# A nanobody against a cytidine deaminase family protein

The target is a cytidine deaminase family protein from Actinomycetes.

Target sequence: MEDFEAHQLLKRAWAVRANAAVRGNRRVGASVLASNGQIYVGCNIQQKYHIGDVHAEVAAITAMVSMGGSKFSAIVVVSDGDGVPPCGACRDWILQFGAPDCIVLWCGENDGSSNQLPARDLMPYPPSFMPFP

Starting nanobody, numbered sequentially along its chain: QVQLQESGGGLVQPGGSLRLSCAASGRTFANDRMSWFRQAPGKEREFVATAFWDDDITFYADSVQGRFTVSRDNAKNTVYLQMNSLKPEDTAVYYCAISRFTRTRRSESYWGQGTQVTVSS

The predicted pose of the binder on its target:
Amino acid sequence: MEDFEAHQLLKRAWAVRANAAVRGNRRVGASVLASNGQIYVGCNIQQKYHIGDVHAEVAAITAMVSMGGSKFSAIVVVSDGDGVPPCGACRDWILQFGAPDCIVLWCGENDGSSNQLPARDLMPYPPSFMPFP
Amino acid sequence: QVQLQESGGGLVQPGGSLRLSCAASGRTFANDRMSWFRQAPGKEREFVATAFWDDDITFYADSVQGRFTVSRDNAKNTVYLQMNSLKPEDTAVYYCAISRFTRTRRSESYWGQGTQVTVSS
């Protein structure tokens, strides 16, 4: 991934965060760089009673898959306040749909710099590495 | 060497306005997140506003939305914060920062030394 692509992922994630459907809460934006070279974005969407809340990471991945992209090489997650790494459920999505060498970046409004890890470092023994039957 | 210098702080009455400037030397703004932060006595540093160099993406903390406007002059290598309808709660040292996200190396971030804003009768 080139520095220009990393910058575009960051900007797209911050831009889509503005569209978050939240109840006076933490807005989150996400962007993925798919193997087809396209960037897909998503923001968190909170239901009235929260049972079916959609996280920004999942929204970005579903947009990618729905539009024919796959195997993203990077995902960027940005949020109000302090940066928060992906939740456990989102880590599983990232490990299943990301390329083997996928990088995860996250940053909040309050952070002066980004955080970065390979996706493989997010979860030991992930179930997404097991073949589907 | 990258240096950021804030200016434009001062004492102002509630309801007044100030314009802060952040001039960069040693680097032009490019693929950067350009941000304003503030820190009041006894409190943690908090986010105020962000602008990006290559488009009109800006965003603000809820506490300043509608009152503060961030802008930039790329030719002067300078970022501005226009602060209107100032409240005593806006009293703080204001810092500017620039950062660049890259996959191939750690993010770079640079901070100014700050400028004091005091909103008081």

All structures and outcomes here are computed rather than measured, so real binding may differ.

## The CDR2 loop

How does the CDR2 mutant Phe52Trp stack up against the starting design on predicted binding? Far behind it. The binder's Phe52 lies against His7, Leu10, Lys11 and Trp14 on a target helix, and with tryptophan the model cannot place the binder reliably. The larger double ring may not fit among these side chains.

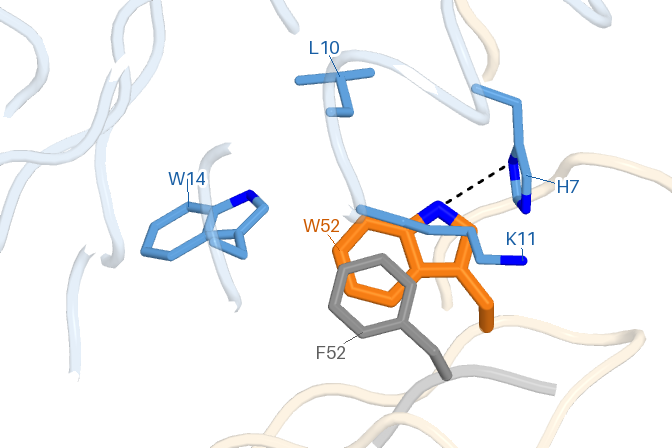
Phe52Trp beside the target's His7, Leu10, Lys11 and Trp14, with the old side chain gray, the new one orange and target residues blue. Only one of the repeated predictions is pictured each time, with dashes for its possible hydrogen bonds; the description keeps to bonds found in a majority of the models.

Is the nanobody predicted to be a worse binder after Ile57Leu, also in CDR2? No, it binds better. Isoleucine touches the target's Lys11, while leucine reaches Ala15 as well. Branching farther from the backbone may help it lie along the helix, although CDR3 contacts shift too. This mutant becomes the running best.

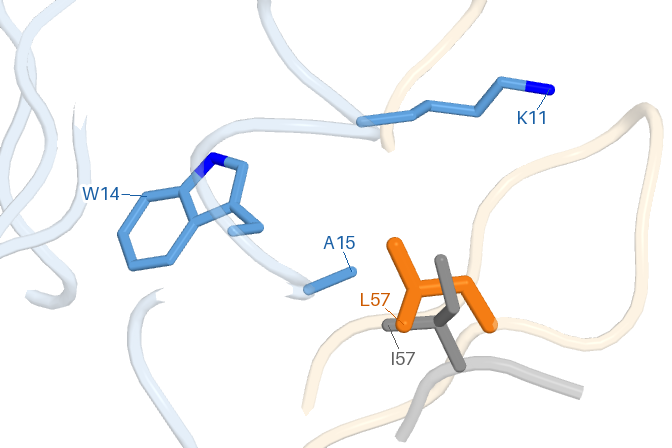
Ile57Leu with the target's Lys11, Trp14 and Ala15.

If we introduce Asp54Ala and Phe59Tyr together in CDR2, does predicted binding go down? Yes, it drops steeply, and no dependable pose emerges. The binder's Asp54 hydrogen-bonds to the target's His7 and forms a salt bridge with Lys11, neither of which an alanine side chain can do. Tyrosine adds a hydroxyl to the ring that rests on the target's Trp14. Either mutation could be responsible.

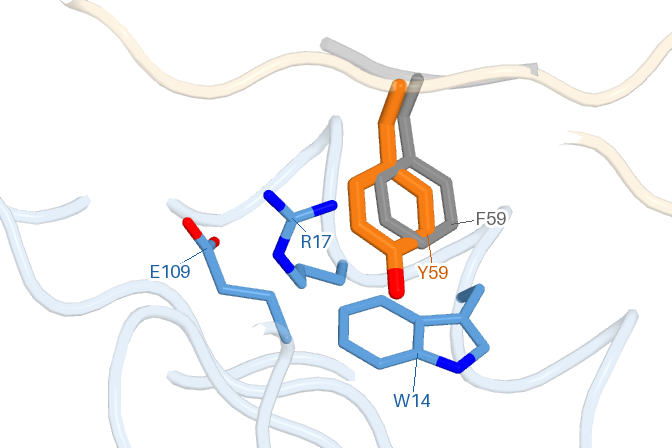
Phe59Tyr with the target's Trp14, Arg17 and Glu109.

Is the binder expected to bind better with Asp54Asn in CDR2 and Arg103Lys in CDR3? No, far worse, and its placement is uncertain. Asparagine removes the charge facing the target's Lys11. Lysine keeps the charge of an arginine that only grazes the target's first residues and Gln116. Suspicion falls on position 54, but this pair cannot establish that.

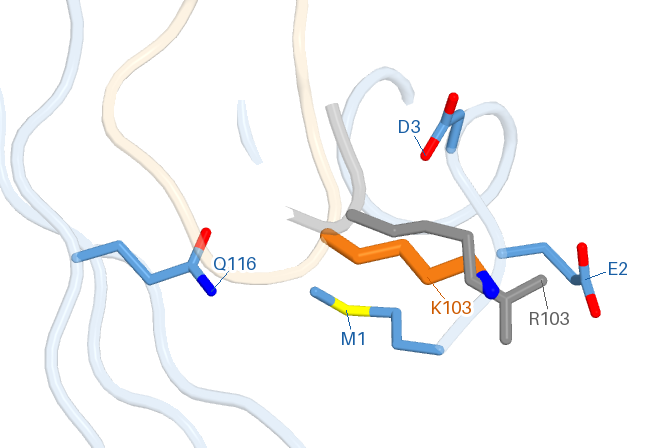
Arg103Lys, overlaid on the earlier design's pose, with the target's Met1, Glu2, Asp3 and Gln116.

## The three loops across the target's face

Could Arg33His in CDR1 cost the binder some of its predicted grip? Yes, the grip loosens. Arginine hydrogen-bonds to the target's backbone at Glu109 and Asp111, whereas histidine merely brushes Leu10. The shorter side chain apparently cannot reach that loop and finds no substitute partner.

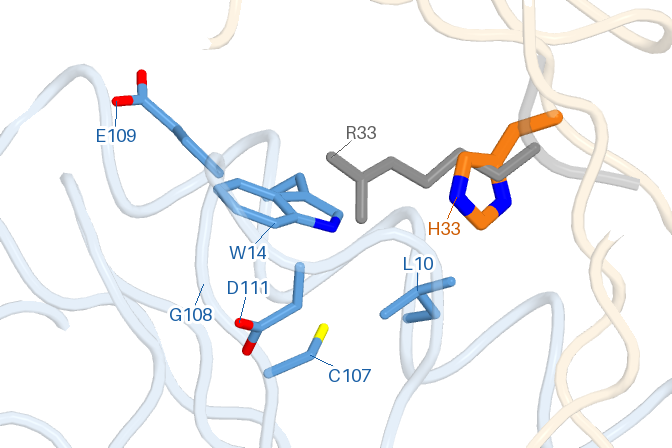
Arg33His with the target's Leu10, Trp14, Glu109 and Asp111.

How does Asp54Asn alone compare with the running best on predicted binding? It falls far behind, again without a trustworthy pose. Asparagine is about the size of aspartate and can still form hydrogen bonds, but it cannot make the salt bridge to the target's Lys11. That points to the charge, and this mutation alone could account for the earlier result with Arg103Lys.

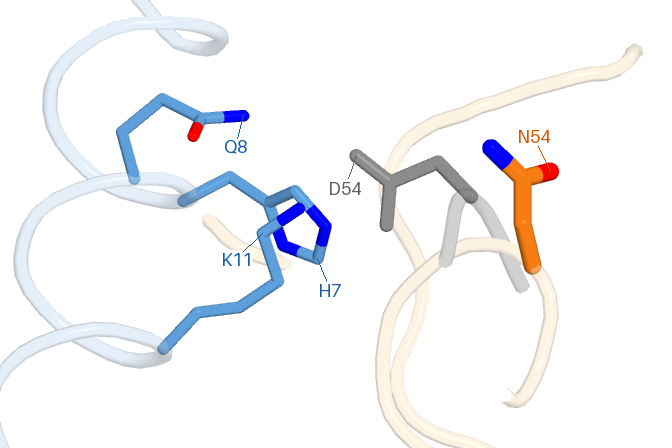
Asp54Asn, overlaid on the earlier design's pose, with the target's His7, Gln8 and Lys11.

Does Phe101Gly in CDR3 make for a worse binder in the prediction? Yes, much worse, with no settled position on the target. The phenylalanine ring covers a patch formed by the target's Met1, Asp3, Ala6, Leu105 and Gln116. Glycine probably leaves that partly hydrophobic surface bare and makes the loop more flexible.

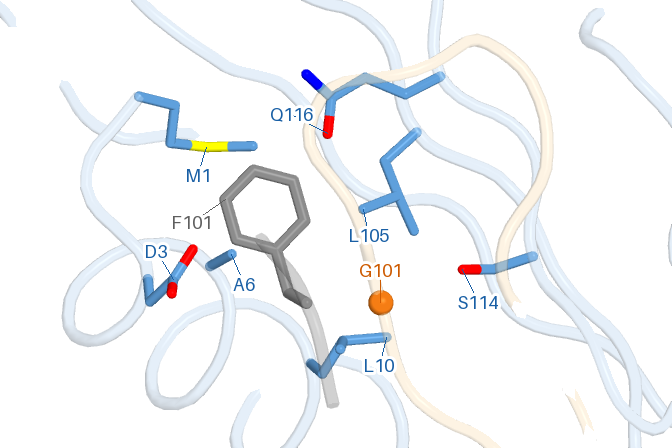
Phe101Gly with the target's Met1, Asp3, Ala6, Leu105 and Gln116.

If we put Arg103Leu into the same loop, does predicted binding fall? No, it rises. Arginine makes only glancing contact, while leucine settles against the target's Ala6. Nearby, the binder's Arg100 gains a salt bridge to the target's Asp3, and the binder's Phe101 reaches the target's Val76. A nonpolar side chain seems to seat the loop better, and it joins Leu57 in the running best.

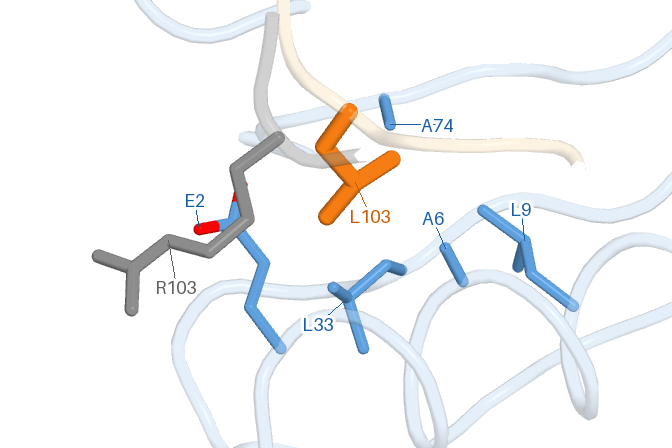
Arg103Leu, with the old binder overlaid on the new pose, near the target's Glu2, Ala6, Leu9 and Ala74.

## Around the target's Trp14 and Lys11

Does the model favor binding with Phe52Tyr in CDR2? No, it predicts far weaker binding. Tyrosine gains a hydrogen bond to the target's Trp14 and still touches Leu10, but loses His7 and Lys11. The binder's Arg33 also lets go of the target's Glu109. Together with the tryptophan result, this suggests a site with little room for anything beyond phenylalanine.

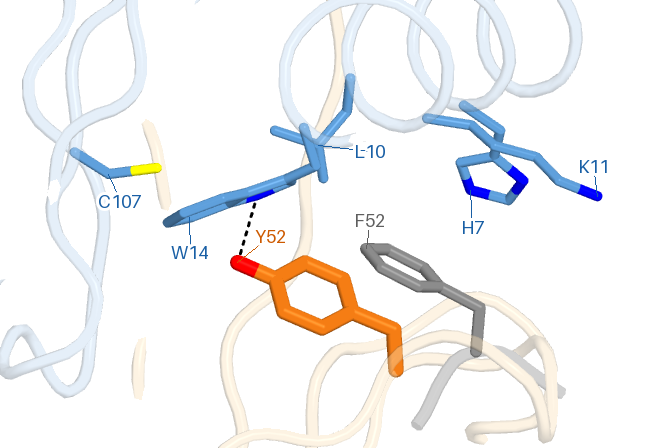
Phe52Tyr with the target's His7, Leu10, Lys11 and Trp14.

Might Phe59His, in the same loop, weaken the modelled grip? Yes, it weakens. Phenylalanine rests against the target's Trp14 and Glu109. Histidine keeps Trp14 and adds hydrogen bonds to Arg17 and Glu109, but the binder's Arg33 and Ser107 lose bonds to the target's backbone. Exposed hydrogen bonds compete with water, so the new ones may not repay those losses.

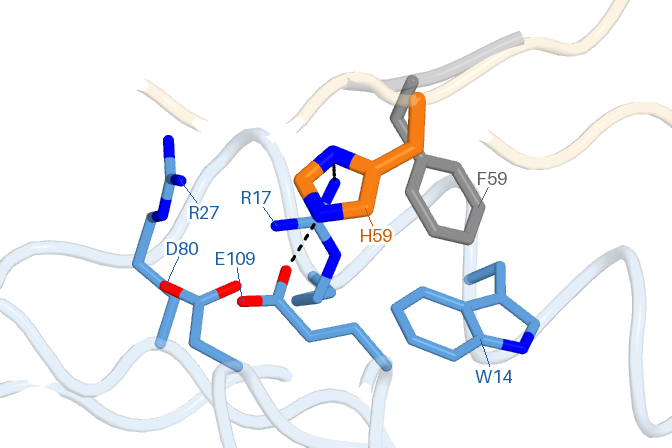
Phe59His with the target's Trp14, Arg17 and Glu109.

Where does a mutant with Leu57Ile in CDR2 and Thr104Leu in CDR3 stand against the running best? Its predicted binding is far behind. Leu57 lightly touches the target's Lys11, Trp14 and Ala15, while isoleucine meets only Lys11. Position 104 trades a faint contact with the target's Gln116 for Met1, and the salt bridge from the binder's Arg100 to the target's Asp3 disappears. Undoing an earlier gain may contribute, but the two effects cannot be separated.

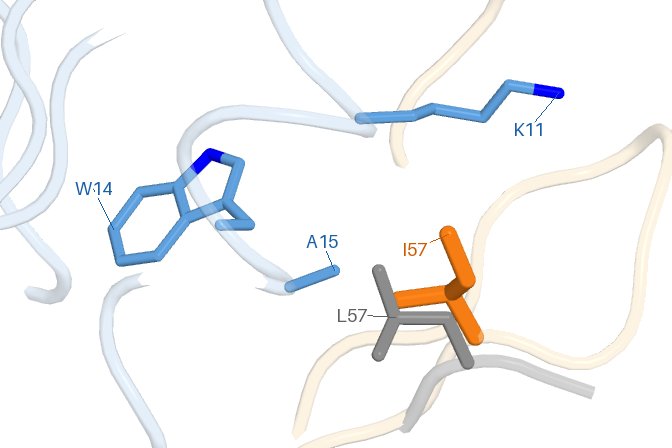
Leu57Ile with the target's Lys11, Trp14 and Ala15.

Is the binder expected to be worse after Asp55Glu in CDR2? Yes, far worse. Both acids touch the target's Lys11 and form a salt bridge with it, though the binder's Arg33 loses its bond to the target's Glu109. The contacts do not explain so large a drop, but keeping the charge is evidently not enough.

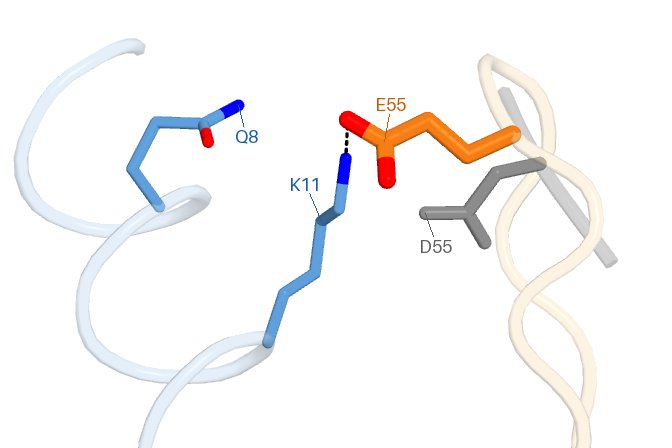
Asp55Glu with the target's Gln8 and Lys11.

## The flank of CDR3 and the helix contacts

If we make Ser109Thr in CDR3, does predicted binding decline? No, it holds steady. Serine skims the target's Gly112 and Ser113, while threonine touches Gly112 and hydrogen-bonds to its backbone. The binder's Arg33 loses its bond to the target's Asp111, perhaps cancelling the gain. The running best keeps serine.

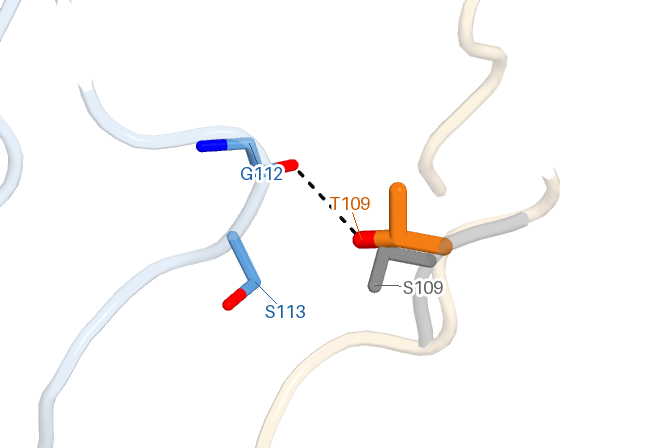
Ser109Thr with the target's Gly112 and Ser113.

Does Asp54Ser in CDR2 improve predicted binding? No, binding is worse. Serine preserves the hydrogen bond to the target's His7 but gives up all contact with Lys11. It does less harm than asparagine, yet every neutral replacement tried here fits the idea that the salt bridge matters.

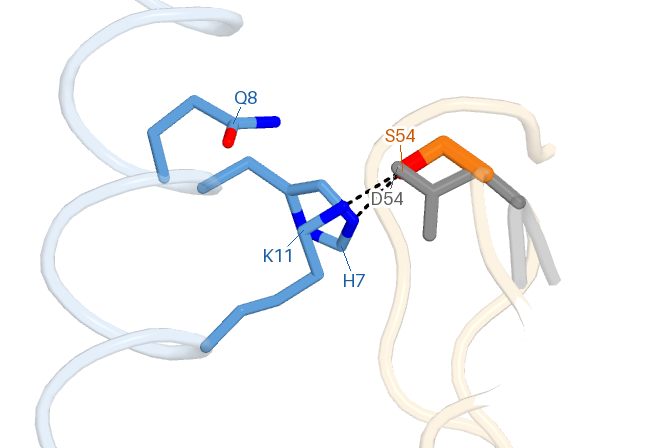
Asp54Ser with the target's His7, Gln8 and Lys11.

Could Arg106Ser in CDR3 loosen the predicted grip? No, the grip stays about as before. Both side chains only just reach the target's Gln116, so this position probably contributes little. The mutation is not carried forward.

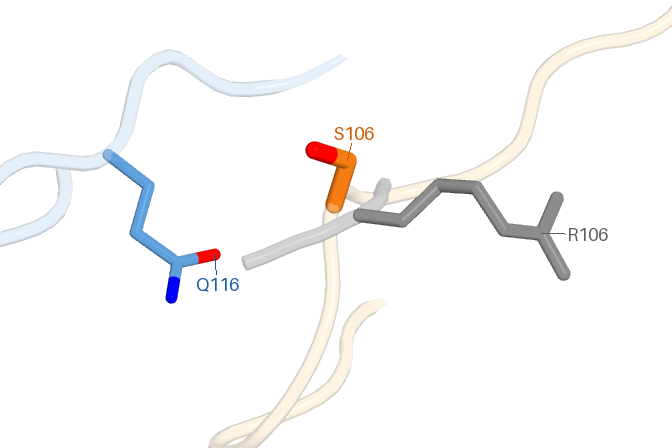
Arg106Ser with the target's Gln116.

How do Asn31Leu and Asp32Tyr, together in CDR1, measure up to the running best? They are predicted to trail far behind. Asn31 touches the target's His7, and leucine extends this to Asp3 and Phe4, adding a backbone hydrogen bond to His7. Position 32 stays marginal, while the binder's Arg33 loses the target's Glu109. The contacts give no clear cause, and neither mutation can be singled out.

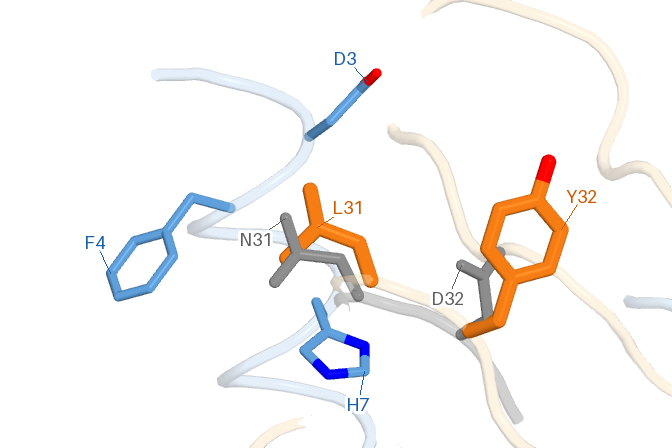
Asn31Leu and Asp32Tyr with the target's Asp3, Phe4 and His7.

Is the nanobody a worse binder, by prediction, with Arg33Gln in CDR1 and Phe101Ile in CDR3? No, it binds better. Glutamine exchanges arginine's bonds to the target's Glu109 and Asp111 for a hydrogen bond to Trp14, a partner histidine did not secure. Isoleucine retains the target's Ala6, Leu10 and Leu105 while releasing Val76 and Ser114. New hydrogen bonds link the binder's backbone at Ala30 to the target's His7, and at Leu103 and Thr104 to the target's Glu2. The loops may sit more snugly, though the credit belongs to the pair. Both mutations enter the running best.

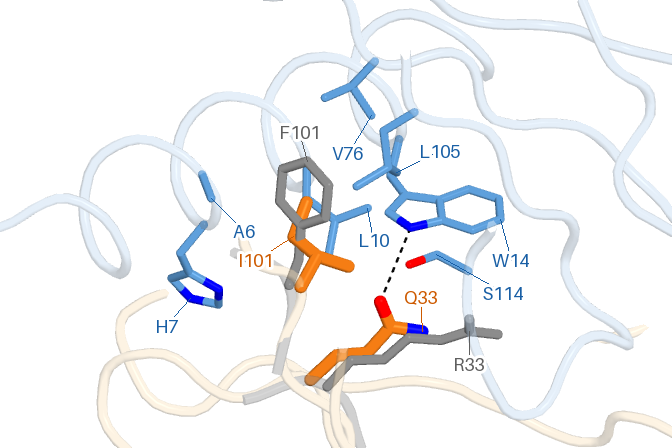
Arg33Gln and Phe101Ile with the target's Ala6, Leu10, Trp14 and Leu105.

## The interface as a whole

The best design carries Arg33Gln, Ile57Leu, Phe101Ile and Arg103Leu. It is predicted to bind far better than the starting nanobody, with a confidently modelled interface.

Final sequence: QVQLQESGGGLVQPGGSLRLSCAASGRTFANDQMSWFRQAPGKEREFVATAFWDDDLTFYADSVQGRFTVSRDNAKNTVYLQMNSLKPEDTAVYYCAISRITLTRRSESYWGQGTQVTVSS

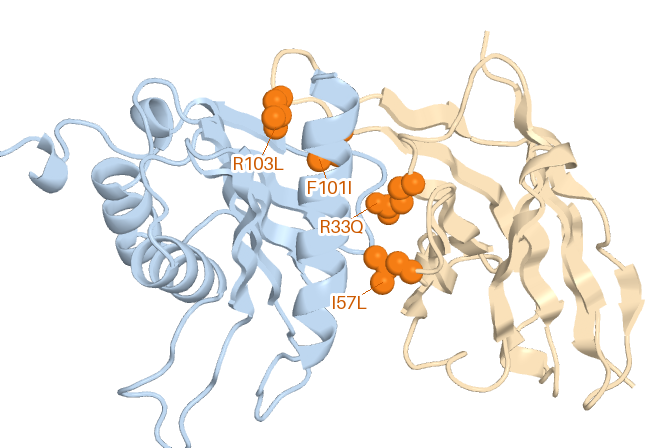
The final complex, with the target pale blue, the binder pale orange and the side chains that differ from the start as orange spheres.

The predictions favor a binder that lies along the target's N-terminal helix. In CDR2, that means aspartates at 54 and 55 facing the target's Lys11, phenylalanine at 52 against His7 and Lys11, leucine at 57 reaching Ala15, and phenylalanine at 59 on Trp14. In CDR3, they favor hydrophobic side chains at 101 and 103 around the target's Ala6, with the binder's Arg100 and Arg105 pairing with the target's Asp3. Binder position 33 seems to need a hydrogen-bond partner, as glutamine has in the design with Ile101, while the framework's Phe37 and Phe47 rest on the target's loop at Asn110.

The predictions argue against enlarging the binder's Phe52, neutralizing Asp54, lengthening Asp55, stripping the side chain from 101, or placing histidine at 33 or 59. Positions 106 and 109 tolerate the changes tried, and an added hydrogen bond is no promise of better predicted binding when existing contacts give way.